The target is a portion of the bacterial RNA polymerase sigma factor for the flagellar operon, which directs transcription of flagellar genes. The site is a largely helical surface combining nonpolar, polar and charged side chains, and the binder is an 80-residue helical minibinder. All structures and binding effects described here come from computation rather than measurement.

Target sequence: MNSLYTAEGVMDKHSLWQRYVPLVRHEALRLQVRLPASVELDDLLQAGGIGLLNAVERYDALQGTAFTTYAVQRIRGAMLDELRSRDWGAAQRATQRA

Starting design: SIRESLENIVTSWQIQVGMRMPKGERKDVRRKAEEIARLVAEGKIEEAFQKLFAAMEEYRDKITPELVEEAKELYEKYRQ

Folding the sequences together gives this model.
């Protein structure tokens, strides 16, 4: 993977990754506070990182959604999917709103 | 800030290395990321960089050269 196309133009993969890694960390920390201590931050980071890569590869600016908004949805979804595959109760609690 | 950028690089390192490892084999990577994060939180920035560079060298085959270069550039900025 050499380059990615975004609404901002062509960016190398590293630059786009580094720009949005803080988002992955922030979302992982937000979910972790609602989860049992047995759910490790690393598990959320790994899932969210895959979500970010998929978001970068699949983003369609023609849909009108800003990349940041799209990426948040992909990152959160990936983290919740990971929780569902490992801890049924934790995934159910993470999807409940206050 | 130098601290925030360093934290982001550590997070990228942890994710990149972990993606290329089986889930049950990430204990060392997690421990190292936590140690570096603690050093940053304690304001021991020089020590955090040295630990990061050692960790990057140990897992060089699992991270991009660009991440290593970004860390080196940040370190030079910090030293100025």
């Amino acid at each position: 993977m050499n380059s990615l196309y975004t609404a901002e133009g062509v960016m190398d993969k590293h630059s786009l990754w580094q720009r949005y890694v803080p988002l992955v960390r922030h979302e992982a920390l937000r979910l972790q506070v609602r989860l049992p201590a047995s759910v490790e931050l690393d598990d959320l980071l790994q899932a969210g990182g895959i979500g970010l890569l998929n978001a970068v590869e699949r983003y369609d600016a023609l849909q009108g959604t800003a990349f940041t908004t799209y990426a948040v949805q992909r990152i959160r979804g990936a983290m919740l999917d990971e929780l569902r595959s490992r801890d049924w109760g934790a995934a159910q609690r993470a999807t409940q709103r206050a | 800030s130098i601290r925030e950028s360093l934290e982001n690089i550590v997070t990228s390192w942890q994710i990149q290395v972990g993606m290329r490892m089986p889930k049950g084999e990430r204990k060392d990577v997690r421990r190292k990321a936590e140690e570096i994060a603690r050093l940053v939180a304690e304001g021991k920035i020089e020590e955090a960089f040295q630990k990061l560079f050692a960790a990057m060298e140990e897992y060089r085959d699992k991270i991009t050269p660009e991440l290593v270069e970004e860390a080196k550039e940040l370190y030079e900025k910090y030293r100025q």

Each variant is compared with the working design, the best one so far.

## Variant 1: L67M

Leu67, in the binder's fourth helix, rests against target His14. Given L67M, the variant is expected to fall short of the working design in binding. Met67 makes no lasting target contact, and binder Met19 loses target Leu53. The flexible methionine probably settles against the histidine less well than branched leucine.

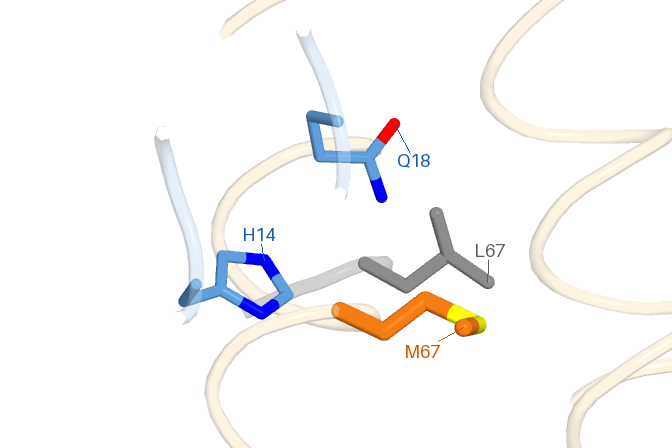
L67M beside target His14 and Gln18, with the old side chain gray, the new one orange and target residues blue. These views use one predicted model apiece and draw its polar contacts as dashes; only those that persist from model to model count as bonds in the text.

## Variant 2: E66N

Neighboring binder Glu66 also touches target His14. With E66N, the binder is predicted to bind less strongly. Asn66 keeps that contact, but binder Ser12 loses its hydrogen bond to target Trp17. The shorter, neutral side chain may subtly change how the binder sits.

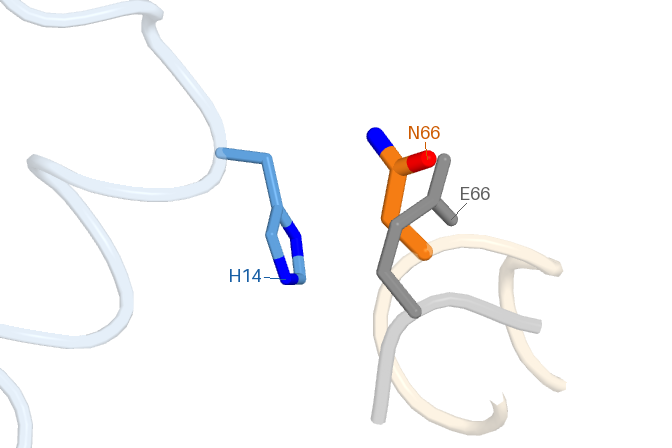
E66N with target His14.

## Variant 3: I15V

Ile15, in the binder's first helix, lies against target Trp17, Leu45 and Gly49. Relative to the working design, I15V is computed to be weaker. Val15 no longer reaches Leu45, and binder Met19 loses Gly49. Removing one carbon likely leaves this nonpolar pocket underfilled.

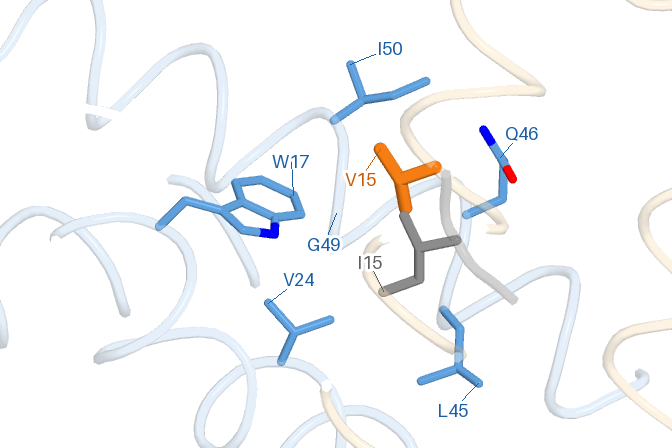
I15V among target Trp17, Val24, Leu45, Gln46, Gly49 and Ile50.

## Variant 4: M19R

Met19, in the same helix, covers target Trp17, Gly49, Ile50 and Leu53 and forms a backbone hydrogen bond with Gln46. Upon M19R, the complex is predicted to form about as readily. Arg19 retains only the hydrogen bond, while binder Lys23 gains a salt bridge to target Asp43, which may offset the lost packing. Met19 stays.

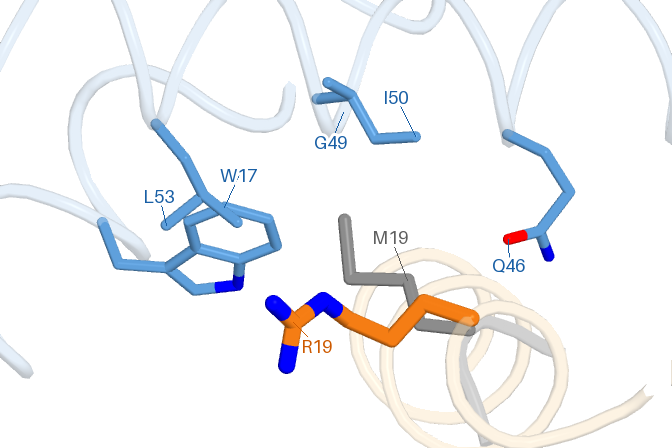
M19R with target Trp17, Gln46, Gly49, Ile50 and Leu53.

## Variant 5: S12M

Ser12, in the binder's first helix, hydrogen-bonds to target Trp17 and Gln18. Should S12M be adopted, the target is expected to be held far more weakly. No reliable bound arrangement emerges, so new contacts cannot be assigned. Methionine lacks the hydroxyl and probably needs more room than is available.

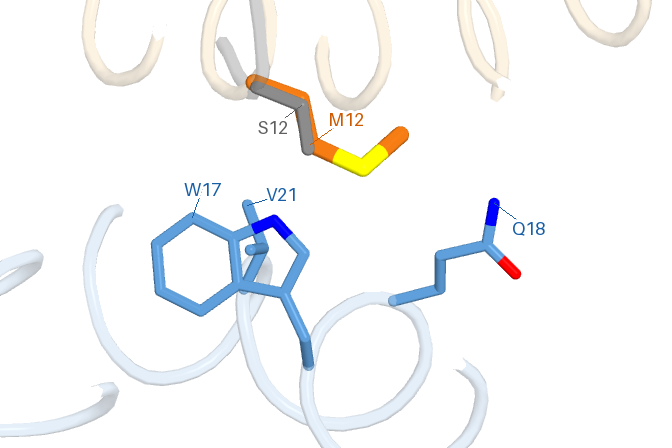
S12M near target Trp17, Gln18 and Val21.

## Variant 6: S12L

The same serine, bonded to target Trp17 and Gln18, becomes leucine. Given S12L, predicted binding falls far short of the working design. The binder's placement is again uncertain. Either added bulk or lost hydrogen bonding could be responsible.

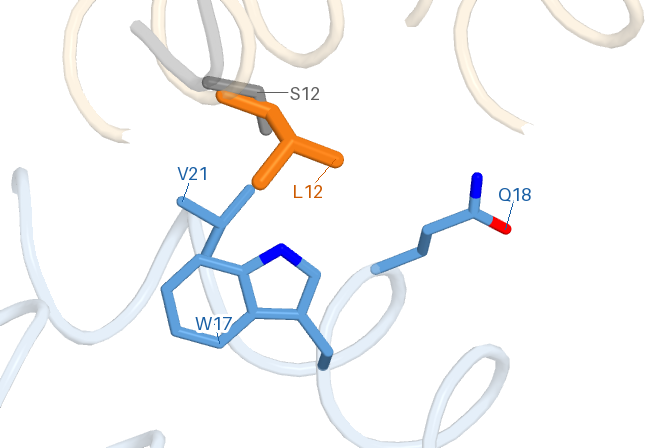
S12L near target Trp17, Gln18 and Val21.

## Variant 7: I9Y

Ile9, in the binder's first helix, only grazes target Gln18. With I9Y, the binder is predicted to bind less strongly. Tyr9 makes the same marginal contact, so the interface contacts do not explain the decline.

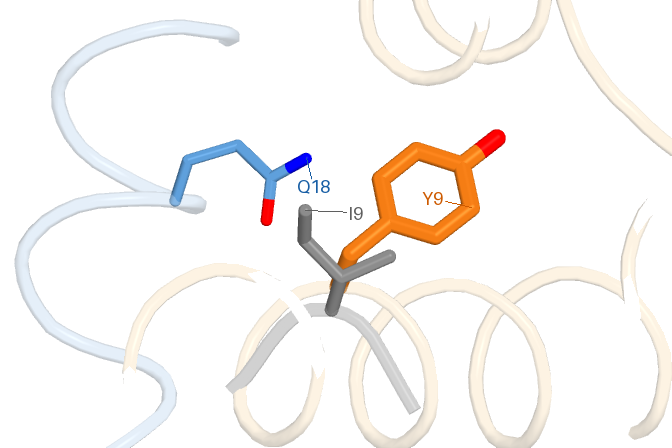
I9Y with target Gln18.

## Variant 8: R30Q

Arg30, in the binder's second helix, lies against target Glu40 and Asp42 and forms a salt bridge with the latter. Against the working design, R30Q is computed to be stronger, and it is carried forward. Gln30 hydrogen-bonds to Glu40 and still touches Asp42. Binder Lys23 gains a salt bridge to target Asp43, although binder Met19 loses Trp17 and Leu53. Because binder Arg26 already pairs with Asp42, a smaller, neutral amide may fit this acidic edge better than another arginine.

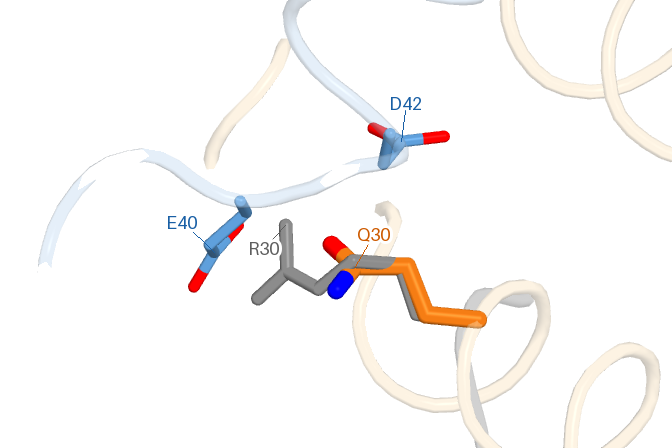
R30Q with target Glu40 and Asp42.

## Variant 9: E70D

In the working design, Glu70 of the fourth helix hydrogen-bonds to target Gln18. Upon E70D, the complex is predicted to form more readily, and the mutation joins R30Q. Asp70 instead contacts and hydrogen-bonds to target His14, while binder Met19 regains Trp17 and Leu53. The shorter side chain appears to place its carboxylate well for the histidine, perhaps letting the first helix settle closer.

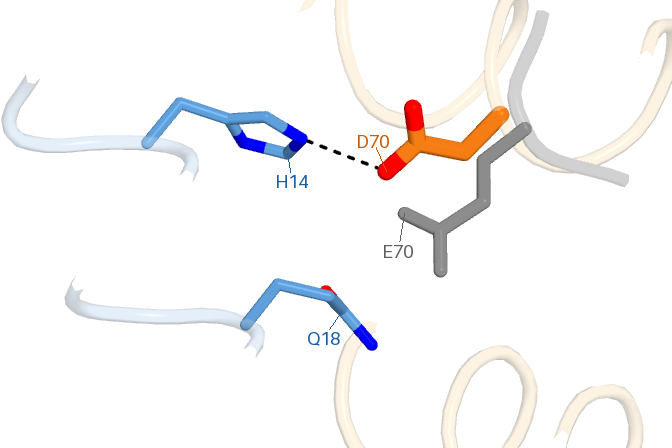
E70D with target His14 and Gln18.

## Variant 10: R26N

Arg26, in the binder's second helix, forms a salt bridge with target Asp42 and leans on Gln46. Should R26N be adopted, the modelled hold on the target weakens. Asn26 offers only a hydrogen bond to Asp42. The first helix also rearranges its contacts: binder Gln14 and Ile15 gain target Leu45 and Val24, respectively, and the backbone hydrogen bond to Gln46 comes from Gly18 rather than Gln14 and Met19, which also loses Leu53. Arginine's charge and reach probably help anchor this region.

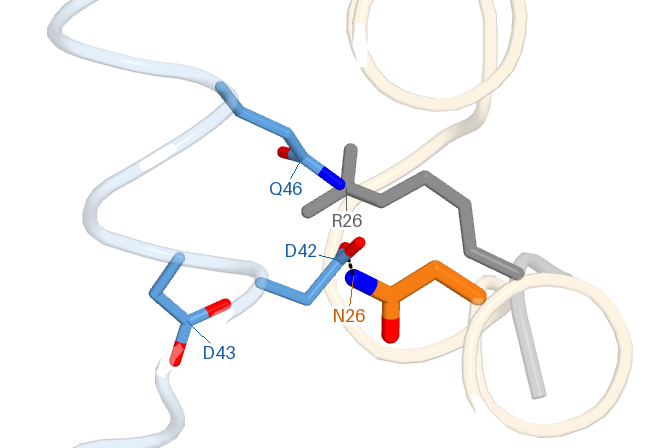
R26N with target Asp42, Asp43 and Gln46.

## Variant 11: N8Y

Asn8, in the binder's first helix, touches target Pro22 and forms a backbone hydrogen bond with Gln18. Given N8Y, the variant is expected to bind less well than the working design. Tyr8 keeps Pro22 but loses the hydrogen bond, and binder Thr11 loses target Arg25. The large ring may push this end of the helix outward.

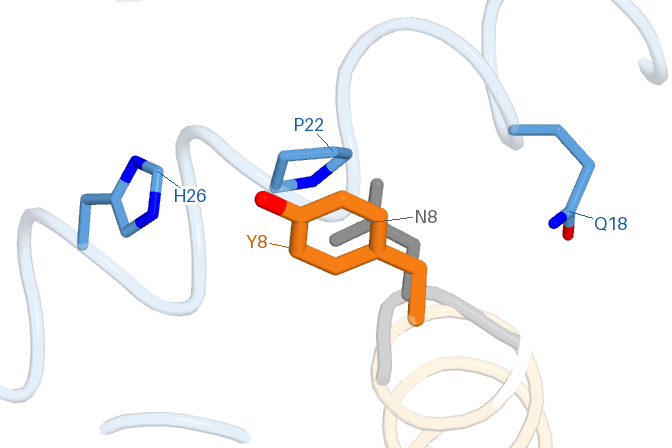
N8Y with target Gln18, Pro22 and His26.

## Variant 12: Q16L

Gln16, in the binder's first helix, just brushes target Trp17. With Q16L, the binder is predicted to bind more strongly, and the working design now carries Q16L/R30Q/E70D. Leu16 sits against the tryptophan, and binder Leu67 regains contact with target His14. A nonpolar side chain likely suits the indole ring better than a polar amide does.

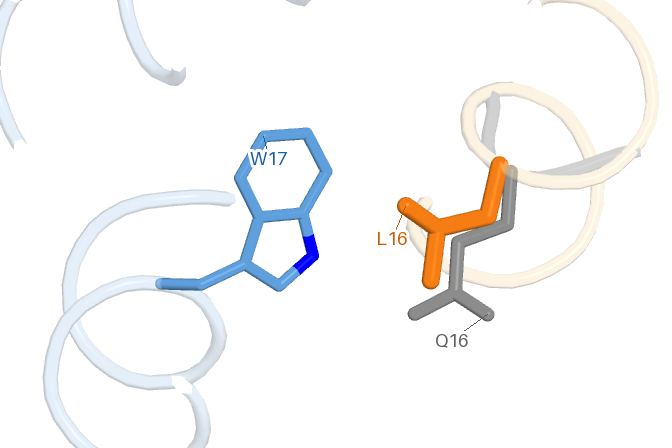
Q16L with target Trp17.

## Variant 13: A37M

Ala37, in the binder's second helix, has no consistent target contact. Compared with the working design, A37M is computed to be roughly equivalent and is not retained. Met37 only skims target Arg25, apparently too lightly to matter.

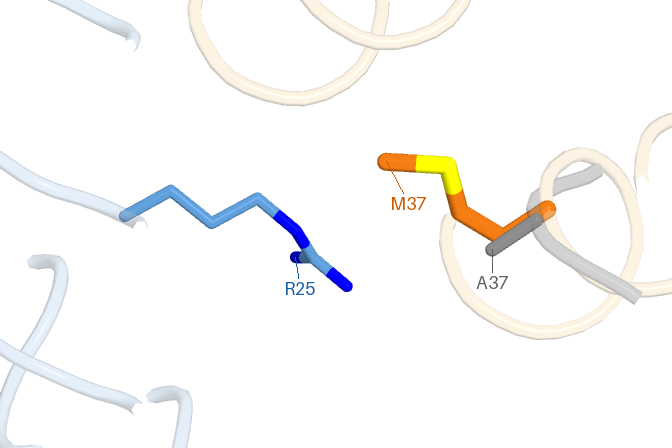
A37M with target Arg25.

## Variant 14: I15Y

Binder Ile15 contacts target Trp17, Leu45 and Gly49 and now also forms a backbone hydrogen bond with Gln46. Upon I15Y, the complex is predicted to form far less readily. Tyr15 keeps Trp17 and Leu45 and reaches Val24, but loses Gly49 and Gln46. Binder Ser12 loses target Val21 and binder Gln14 loses its bond to Gln46, although Gln30 gains one to target Asp42. Together with I15V, this suggests a pocket sized for isoleucine, which valine underfills and tyrosine overfills.

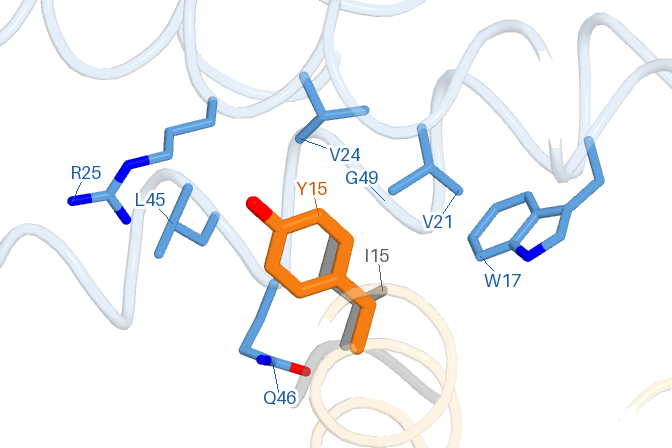
I15Y among target Trp17, Val21, Val24, Arg25, Leu45, Gln46 and Gly49.

## Variant 15: I63V

Ile63 lies in a binder loop with no persistent target contact. Should I63V be adopted, the target is expected to be held about as tightly. Val63 likewise stays off the interface, which probably explains the indifference. Ile63 remains.

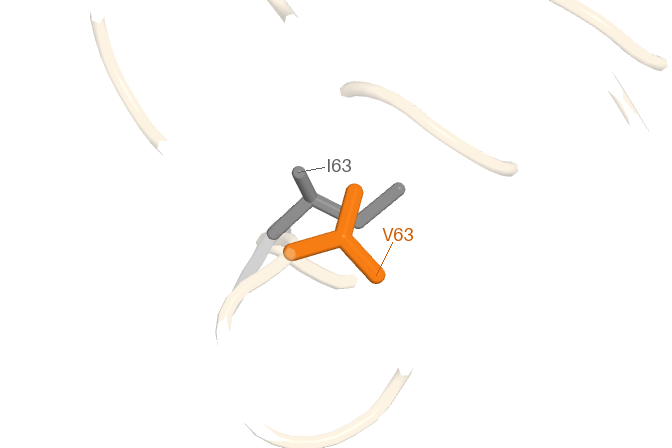
I63V, with no target residue close enough to be drawn.

## Variant 16: L16V

Binder Leu16 rests on target Trp17. Given L16V, the variant is expected to roughly equal the working design in binding. Val16 preserves the tryptophan contact, while binder Leu67 loses target His14 at no evident cost. Nonpolar character seems to matter more than exact size at position 16. Leu16 is kept.

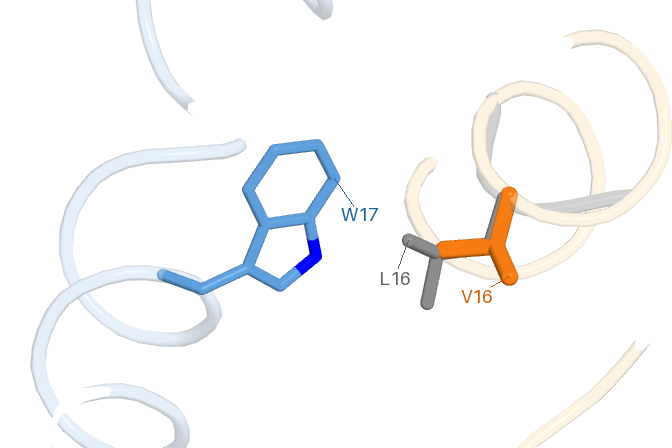
L16V with target Trp17.

## Variant 17: S12Q

Binder Ser12 hydrogen-bonds to target Trp17 and Gln18 and now also touches Val21. With S12Q, the binder is predicted to bind far less strongly. Gln12 touches the same residues and keeps the bond to Trp17, but loses the one to Gln18. Binder Asp70 gains a hydrogen bond to Gln18, while it and Leu67 lose their packing against target His14. Since polar glutamine fares badly alongside methionine and leucine, limited space is the likeliest shared cause.

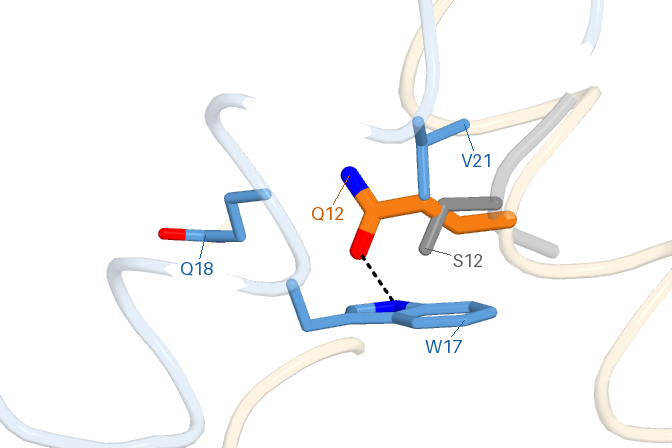
S12Q with target Trp17, Gln18 and Val21.

## The final design

The best design overall is Q16L/R30Q/E70D. It is predicted to bind far better than the starting design, and its interface is modelled with confidence.

Final sequence: SIRESLENIVTSWQILVGMRMPKGERKDVQRKAEEIARLVAEGKIEEAFQKLFAAMEEYRDKITPELVEDAKELYEKYRQ

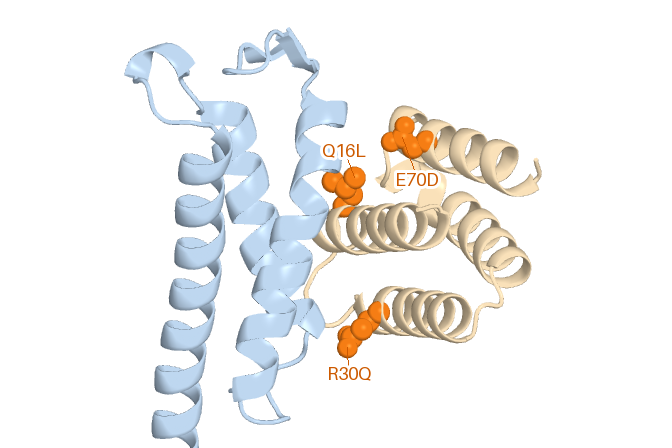
The final complex, with the target pale blue, the binder pale orange and the side chains that differ from the start as orange spheres.

The predictions favor a first helix fitted closely around target Trp17. Binder position 12 calls for a small hydrogen-bonding serine, position 15 for isoleucine against target Leu45 and Gly49, and position 16 for an aliphatic residue such as leucine or valine. Binder Met19 extends this nonpolar cover to target Ile50 and Leu53, though arginine is tolerated there. Asn8 is preferred over tyrosine beside target Pro22.

At the target's acidic patch, the predictions favor binder Arg26 paired with Asp42 and a neutral glutamine at position 30, with binder Lys23 and Lys27 bridging to Asp43 and Glu40. Around target His14, they favor binder Glu66, Leu67 and the short carboxylate of Asp70. The mutations tried at peripheral positions 37 and 63 make little difference.

Above all, the predictions argue against enlarging binder positions 12 and 15. Shrinking Ile15, removing the charge and reach of Arg26, or placing tyrosine at position 8 or 9 is also expected to weaken binding.